# Substitutions in a nanobody directed at a Mutator family transposase

The starting design is a nanobody modelled with all three CDR loops resting on a helical surface of its target, a Mutator family transposase from Hyphomicrobiales (possibly a single domain of it). Every structure and binding outcome here is computed, not measured.

Target sequence: MDKDVAIAILSLAKSTDDIIGKLYTEIERIVDKNLKAQFDKAVGDLMGTIARDLIFPIEKFYPDLTIDDQPNQARP

Starting design: EVQLVESGGGLVRAGGSLRLSCAASLRDFNIEYMTMGWFRQDPGKEREFVAAIVVRYGRTSYPDSVKGRFTISKDNARNAVYLQMNNLKPEDTAVYYCAVGRYISPDPDDYDYWGQGTQVTVSS

A model of the two together, with the target as the first chain:
């Protein structure tokens, strides 16, 4: 995989953070415990697929790409 | 492979506090994209859900038995999560396990990776 393509895919994958965060904010307002759990699972599976199947494979292949695009990350 | 390492367990008197840590030992396993959970188990019993956090977004969940006393938090710089346990009771005595999954769940079968466990003992 060309590094330029890897950078583009990572950027797009990480751009979903705002949408996923907003989904969790609205899901918290669900009163029905079973429906809340169903939506938590759906959004968690979505986040997991993005991370496991897009982000992690690219970061494993290009480890130097793991730092600059992460929101709210504290550096050591 | 991925290793989860729990620490911070020990012996404490009732009413005391402990802080458990769970760290991923390999750099290529970034917990920021994961849901991290804590479970506890007495011998001969099933694992009981204690806390979970969707690490990237800070979303947390607790059962009523520990709500208000236990707090799960993240430390992205150390690739770790913590469980702050306050006002400990003898019934909190158990082996505490860290786990990793895709979403918040009270079901241990929904978690893919587990630590070795750390003993917490609360004396009366």
């Amino acid at each position: 995989m060309d590094k330029d393509v890897a950078i583009a895919i990572l950027s797009l994958a990480k751009s979903t953070d705002d949408i996923i965060g907003k989904l969790y904010t609205e899901i918290e307002r669900i009163v029905d415990k079973n429906l809340k759990a169903q939506f938590d699972k759906a959004v968690g599976d979505l986040m997991g697929t993005i991370a496991r199947d897009l982000i992690f494979p690219i970061e494993k292949f290009y480890p130097d790409l793991t730092i600059d695009d992460q929101p709210n990350q504290a550096r050591p | 492979e991925v290793q989860l390492v729990e620490s911070g367990g020990g012996l404490v008197r009732a009413g005391g506090s402990l802080r458990l840590s769970c760290a991923a030992s390999l750099r290529d396993f970034n917990i920021e994209y994961m849901t991290m959970g804590w479970f506890r188990q007495d011998p001969g019993k099933e694992r009981e859900f204690v806390a979970a956090i969707v690490v990237r977004y800070g979303r947390t969940s607790y059962p009523d038995s520990v709500k208000g006393r236990f707090t799960i938090s993240k430390d992205n710089a150390r690739n770790a999560v913590y469980l702050q346990m306050n006002n400990l009771k003898p019934e909190d005595t158990a082996v505490y396990y860290c786990a990793v999954g895709r979403y918040i769940s009270p079901d241990p079968d929904d978690y893919d990776y587990w630590g070795q466990g750390t003993q917490v003992t609360v004396s009366s």

Numbering is sequential along each chain and follows no antibody scheme. In CDR1, Y33 lies against target A51, I55 and F56, and M34 also meets F56. In CDR2, V54 and Y57 cover a patch around target Y24 and M47, R56 pairs with target D17, and R59 with target E28 and D40. In CDR3, R102 sits beside target R52, and Y103 rests on target K41 and D45.

## Y33V and V54A

Introduced together, Y33V and V54A compromise the predicted affinity, and no reliable pose emerges. Both shorten side chains that cover hydrophobic surface, around target F56 and M47 respectively. Lost packing is a likely cause, though the two effects cannot be separated.

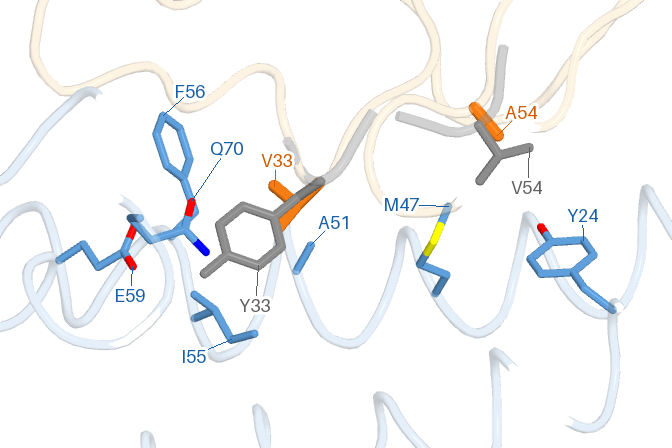
Y33V and V54A near target Y24, M47, I55 and F56, with old side chains gray, new ones orange and target residues blue. The close-ups each come from a single predicted structure, whose polar contacts are dashed; the text goes by what most predictions agree on, which may be fewer bonds.

## R27Y and T35E

Modelled engagement by the R27Y, T35E variant wanes, and its placement is uncertain. Binder R27 has no lasting contact, while T35 only grazes target M47. A carboxylate may be unwelcome beside that methionine, but R27Y could also contribute.

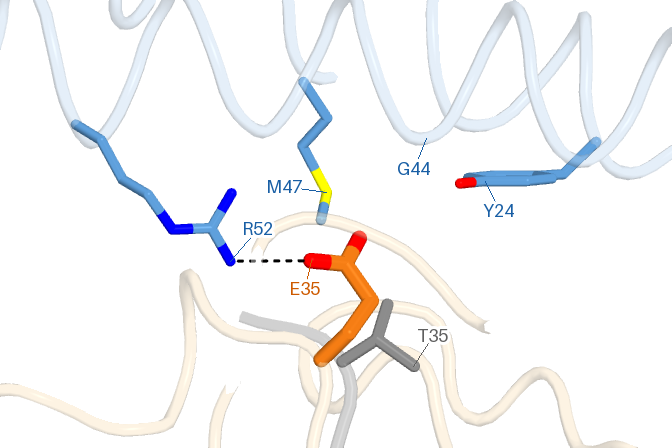
T35E near target Y24, G44, M47 and R52.

## Y103W

With Y103W, the target is expected to find the binder an essentially unchanged partner. Tryptophan lies on target K41 and D45 as tyrosine does, so the larger ring appears to add little. Tyrosine stays.

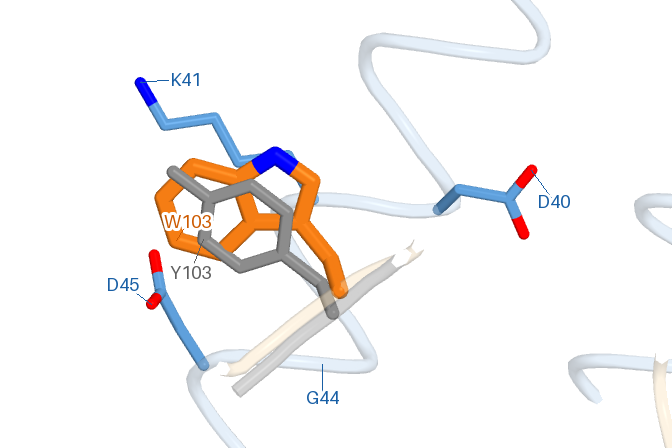
Y103W beside target K41 and D45.

## R56K and Y57H

R56K and Y57H together roughly conserve the predicted affinity. Lysine keeps the salt bridge to target D17. Histidine still covers target D17, I20, G21 and Y24, but loses the hydrogen bond to D17 and the contact with M47. Neither substitution is carried forward.

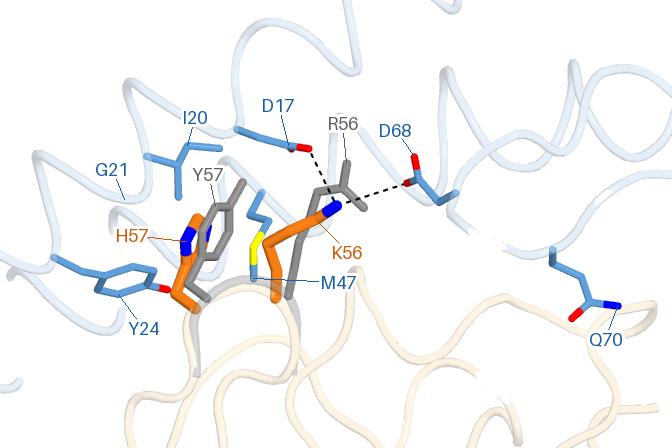
R56K and Y57H near target D17, I20, G21 and Y24.

## Y103R

Computed engagement by the Y103R variant weakens, with no dependable pose. Arginine could in principle pair with target D45, but it removes an aromatic ring and brings positive charge toward target K41, either of which may be costly.

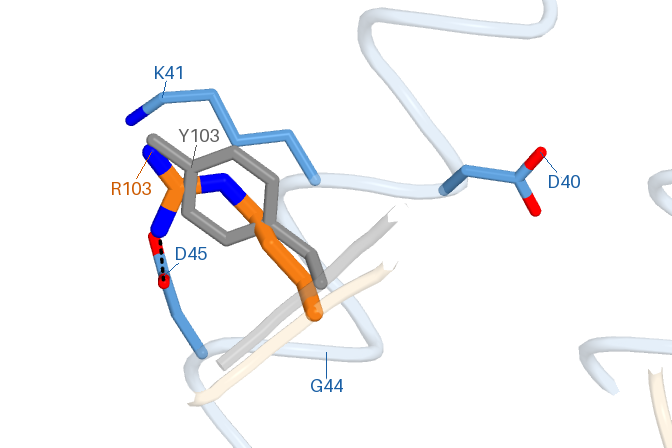
Y103R near target D40, K41 and D45.

## E32R and V54S

If E32R and V54S are engineered in, the binder becomes a looser predicted partner that cannot be placed with confidence. Binder E32 has no stable contact, whereas V54 touches target Y24 and M47. A small polar serine may suit that patch poorly, although the charge reversal could matter too.

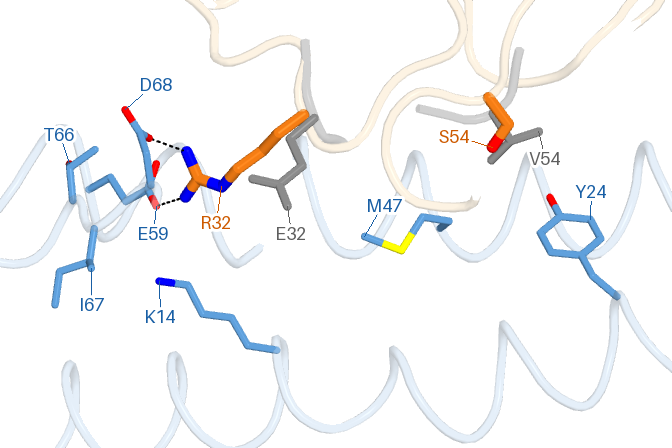
E32R and V54S with target Y24, M47 and E59.

## R59F

R59F lowers the predicted affinity and leaves the pose unresolved. Arginine lies on target Y24 and forms salt bridges with E28 and D40. Phenylalanine might replace the packing, but it offers those carboxylates no polar partner.

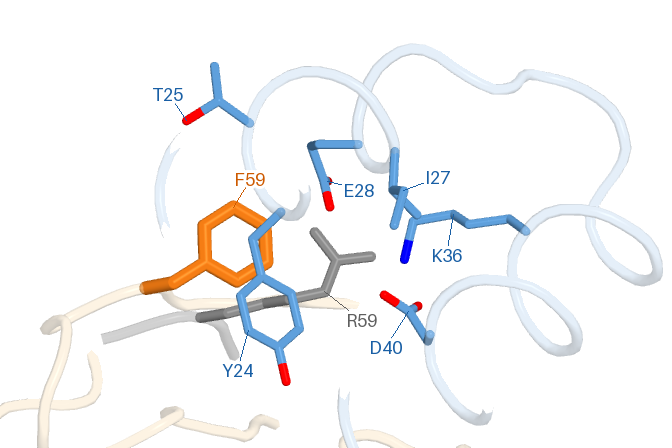
R59F among target Y24, E28, K36 and D40.

## Y33T and Y103I

Engagement by the Y33T, Y103I variant is predicted to wane, and no clear binding mode remains. Smaller, branched residues replace the rings lying on target A51, I55 and F56 and on target K41 and D45. Either loss of coverage could be responsible.

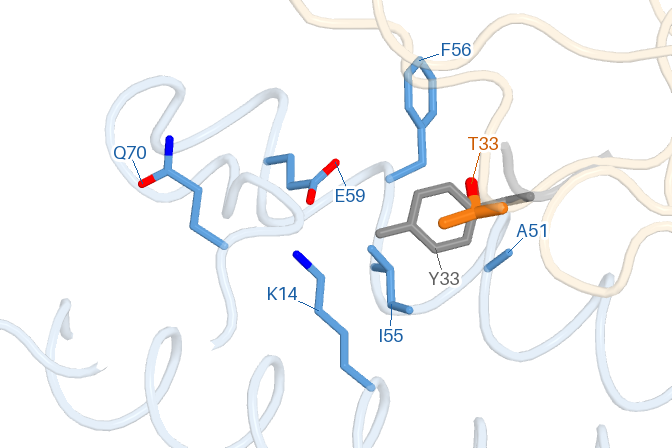
Y33T beside target A51, I55 and F56.

## V54W

With V54W, the target is expected to find the binder a looser partner. No trustworthy pose is available, but the space valine occupies against target Y24 and M47 may be too small for an indole.

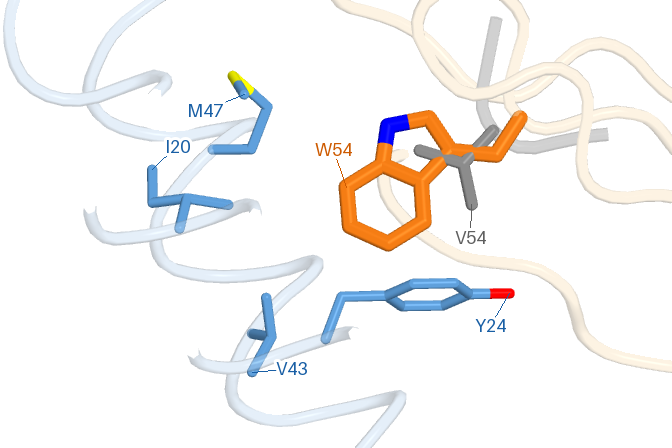
V54W near target I20, Y24, V43 and M47.

## T35Y and Y57H

T35Y and Y57H give a compromised computed affinity and an unsettled pose. Since histidine is tolerated alongside R56K, suspicion falls on T35Y, which may crowd the region where threonine brushes target M47.

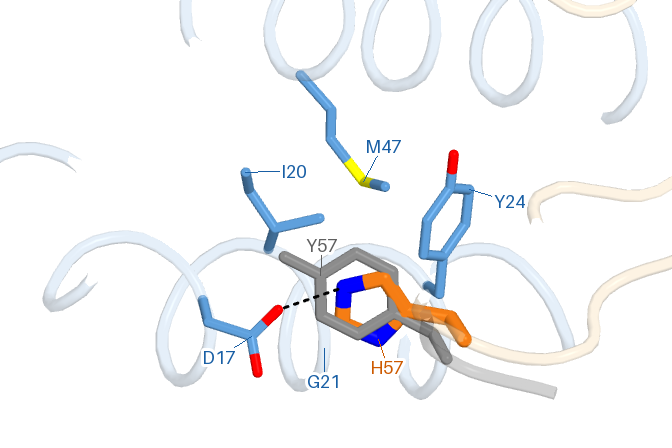
Y57H near target D17, Y24 and M47.

## R59Y

Modelled engagement by the R59Y variant intensifies, making it the best design so far. The pose shifts and the arginine's salt bridges go, while tyrosine lies against target Y24, E28 and D40 and hydrogen bonds to K36 and D40. The contrast with phenylalanine suggests that the hydroxyl is what fits a ring to this charged site.

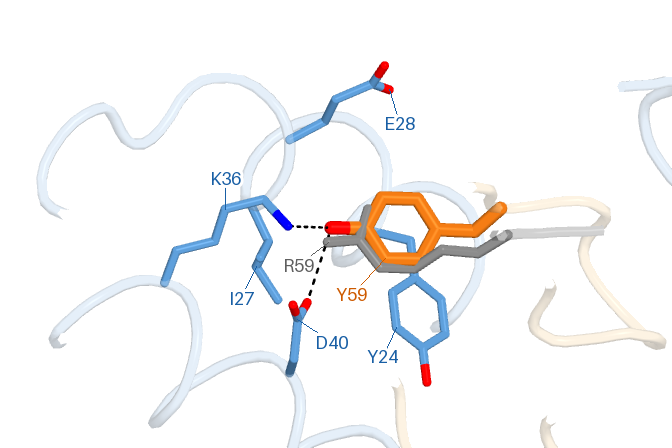
R59Y among target Y24, E28, K36 and D40.

## M34Y

Adding M34Y makes the binder a tighter predicted partner, and it is kept alongside R59Y. Binder M34 has no persistent contact in the shifted pose, whereas tyrosine reaches target R52. Neighbouring Y33 gains packing and a backbone hydrogen bond with R52, plus a hydrogen bond to target E59. These gains apparently outweigh losing the contact of binder V54 with target M47 and a salt bridge from binder R102 to target D45.

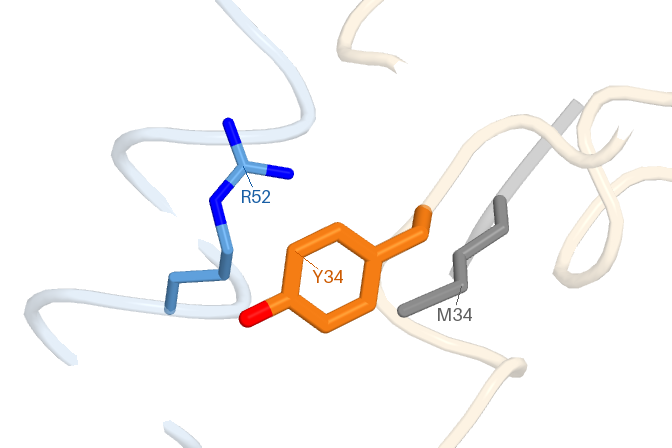
M34Y beside target R52.

## Y57F

Introduced into this design, Y57F leaves the predicted affinity about the same and is not adopted. Phenylalanine covers target D17, I20, G21, Y24 and M47 without hydrogen bonding to D17, suggesting that the ring matters more than the hydroxyl here. Elsewhere, binder R102 regains target D45, and binder Y33 stops packing against target R52.

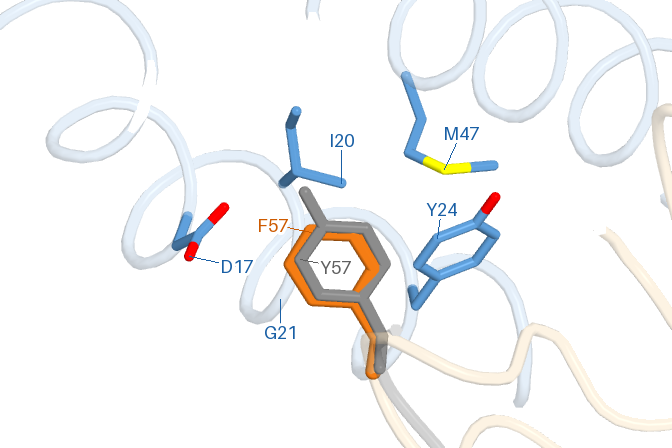
Y57F with target D17, I20, G21, Y24 and M47.

## G58S and R102D

Computed engagement by the G58S, R102D variant strengthens, and both substitutions enter the best design so far. Binder R102 only skims target G44, D45 and R52, whereas aspartate forms a salt bridge with R52. As the pose shifts, binder V54, R56 and Y57 gain packing on target M47, D17 and G21 respectively, while binder Y33 releases target R52 and E59. Charge complementarity is a plausible explanation, but S58, despite lacking a stable contact, could influence the loop's shape.

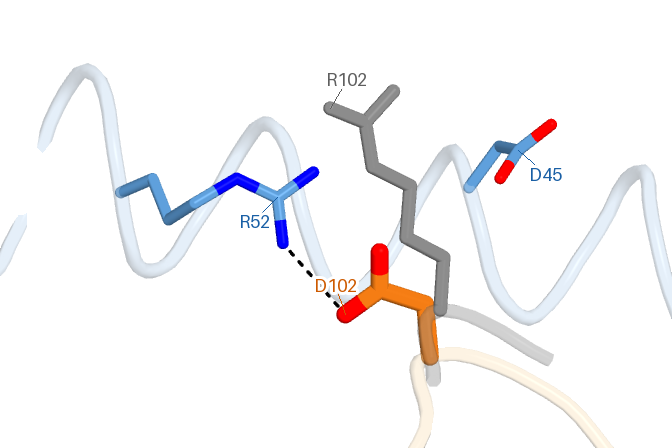
R102D near target D45 and R52.

## R56K and Y57V

With R56K and Y57V, the binder is expected to be a far looser partner. Lysine keeps the salt bridge to target D17 and reaches M47, while valine loses both the M47 contact and the D17 hydrogen bond. The pose moves, and binder Y59 loses its hold on target K36 and D40. The earlier tolerance of lysine makes valine the likelier cause.

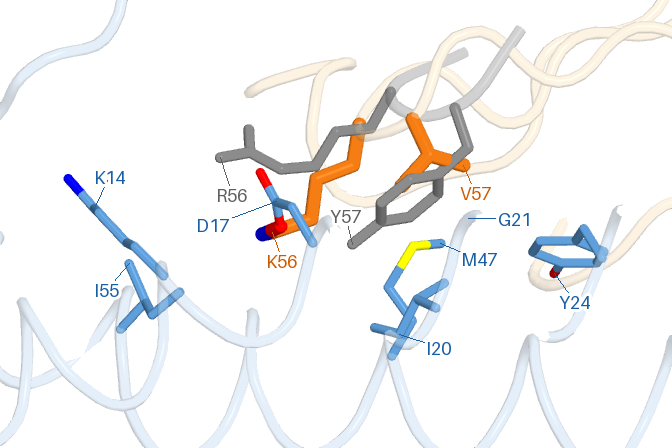
R56K and Y57V near target D17, I20, Y24 and M47.

## Y103V

Y103V compromises the predicted affinity. Valine still touches target K41 and adds G44, and binder I104 gains target D40, so the contacts do not explain the decline.

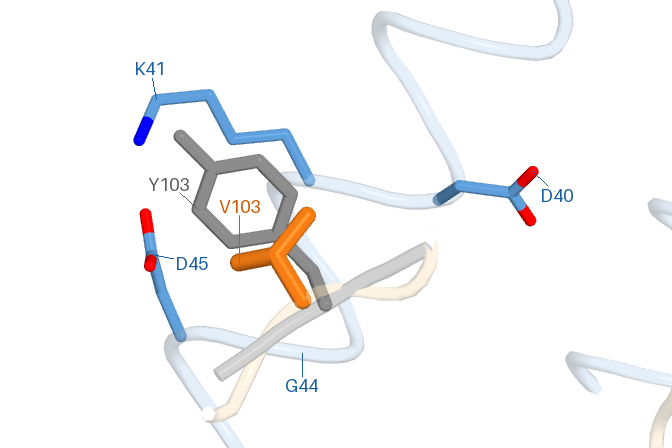
Y103V near target D40, K41 and G44.

## Y57N

Modelled engagement by the Y57N variant falls sharply. Of the patch tyrosine covers, asparagine retains only target Y24, and binder Y59 loses its packing and hydrogen bond with target D40. Renewed CDR1 contacts with target R52 and E59 apparently cannot compensate. As with valine, removing this ring seems to unsettle its neighbours.

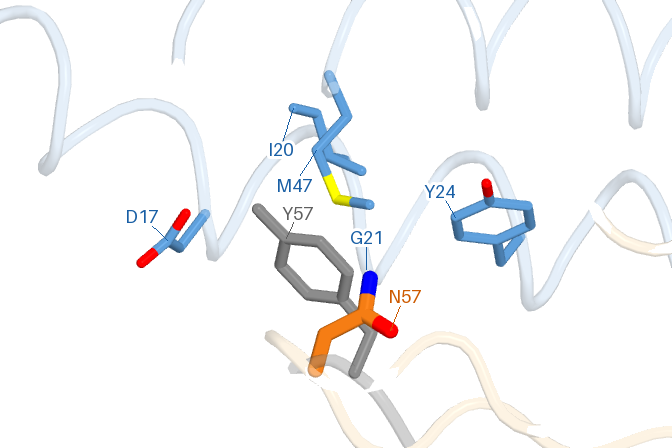
Y57N with target D17, I20, G21, Y24 and M47.

## The design carrying M34Y, G58S, R59Y and R102D

The best design overall combines these four substitutions and is predicted to bind far better than the start, with moderate confidence in its interface.

Final design: EVQLVESGGGLVRAGGSLRLSCAASLRDFNIEYYTMGWFRQDPGKEREFVAAIVVRYSYTSYPDSVKGRFTISKDNARNAVYLQMNNLKPEDTAVYYCAVGDYISPDPDDYDYWGQGTQVTVSS

At the periphery, binder N30 hydrogen bonds to the backbone of target D69, and both N30 and framework N79 touch target P71. Binder Y34 is no longer among the clear contacts.

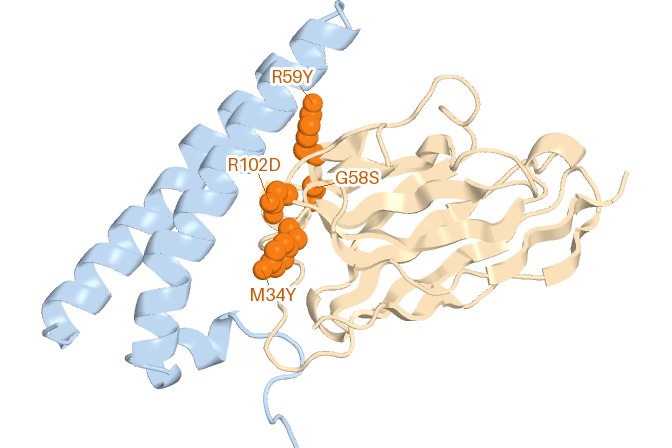
The final complex, with the target pale blue, the binder pale orange and side chains that differ from the start as orange spheres.

The predictions favor an interface built around CDR2. Binder position 57 needs a ring over target I20, G21 and Y24: tyrosine and phenylalanine serve, as does histidine when paired with R56K. Position 59 does best with tyrosine, which both packs and hydrogen bonds beside target K36 and D40. Valine at 54 and a positive residue at 56, facing target D17, complete this patch. On the other loops, the favored arrangement has Y33 over target A51, I55 and F56, tyrosine at 34, an aromatic residue at 103 against target K41, and aspartate at 102 opposite target R52, the last tested only with S58.

The same predictions argue against small residues at 57, phenylalanine at 59, tryptophan at 54 and non-aromatic residues at 103. Less certainly, because the evidence comes from paired substitutions, they also discourage shrinking positions 33 and 54 or enlarging position 35.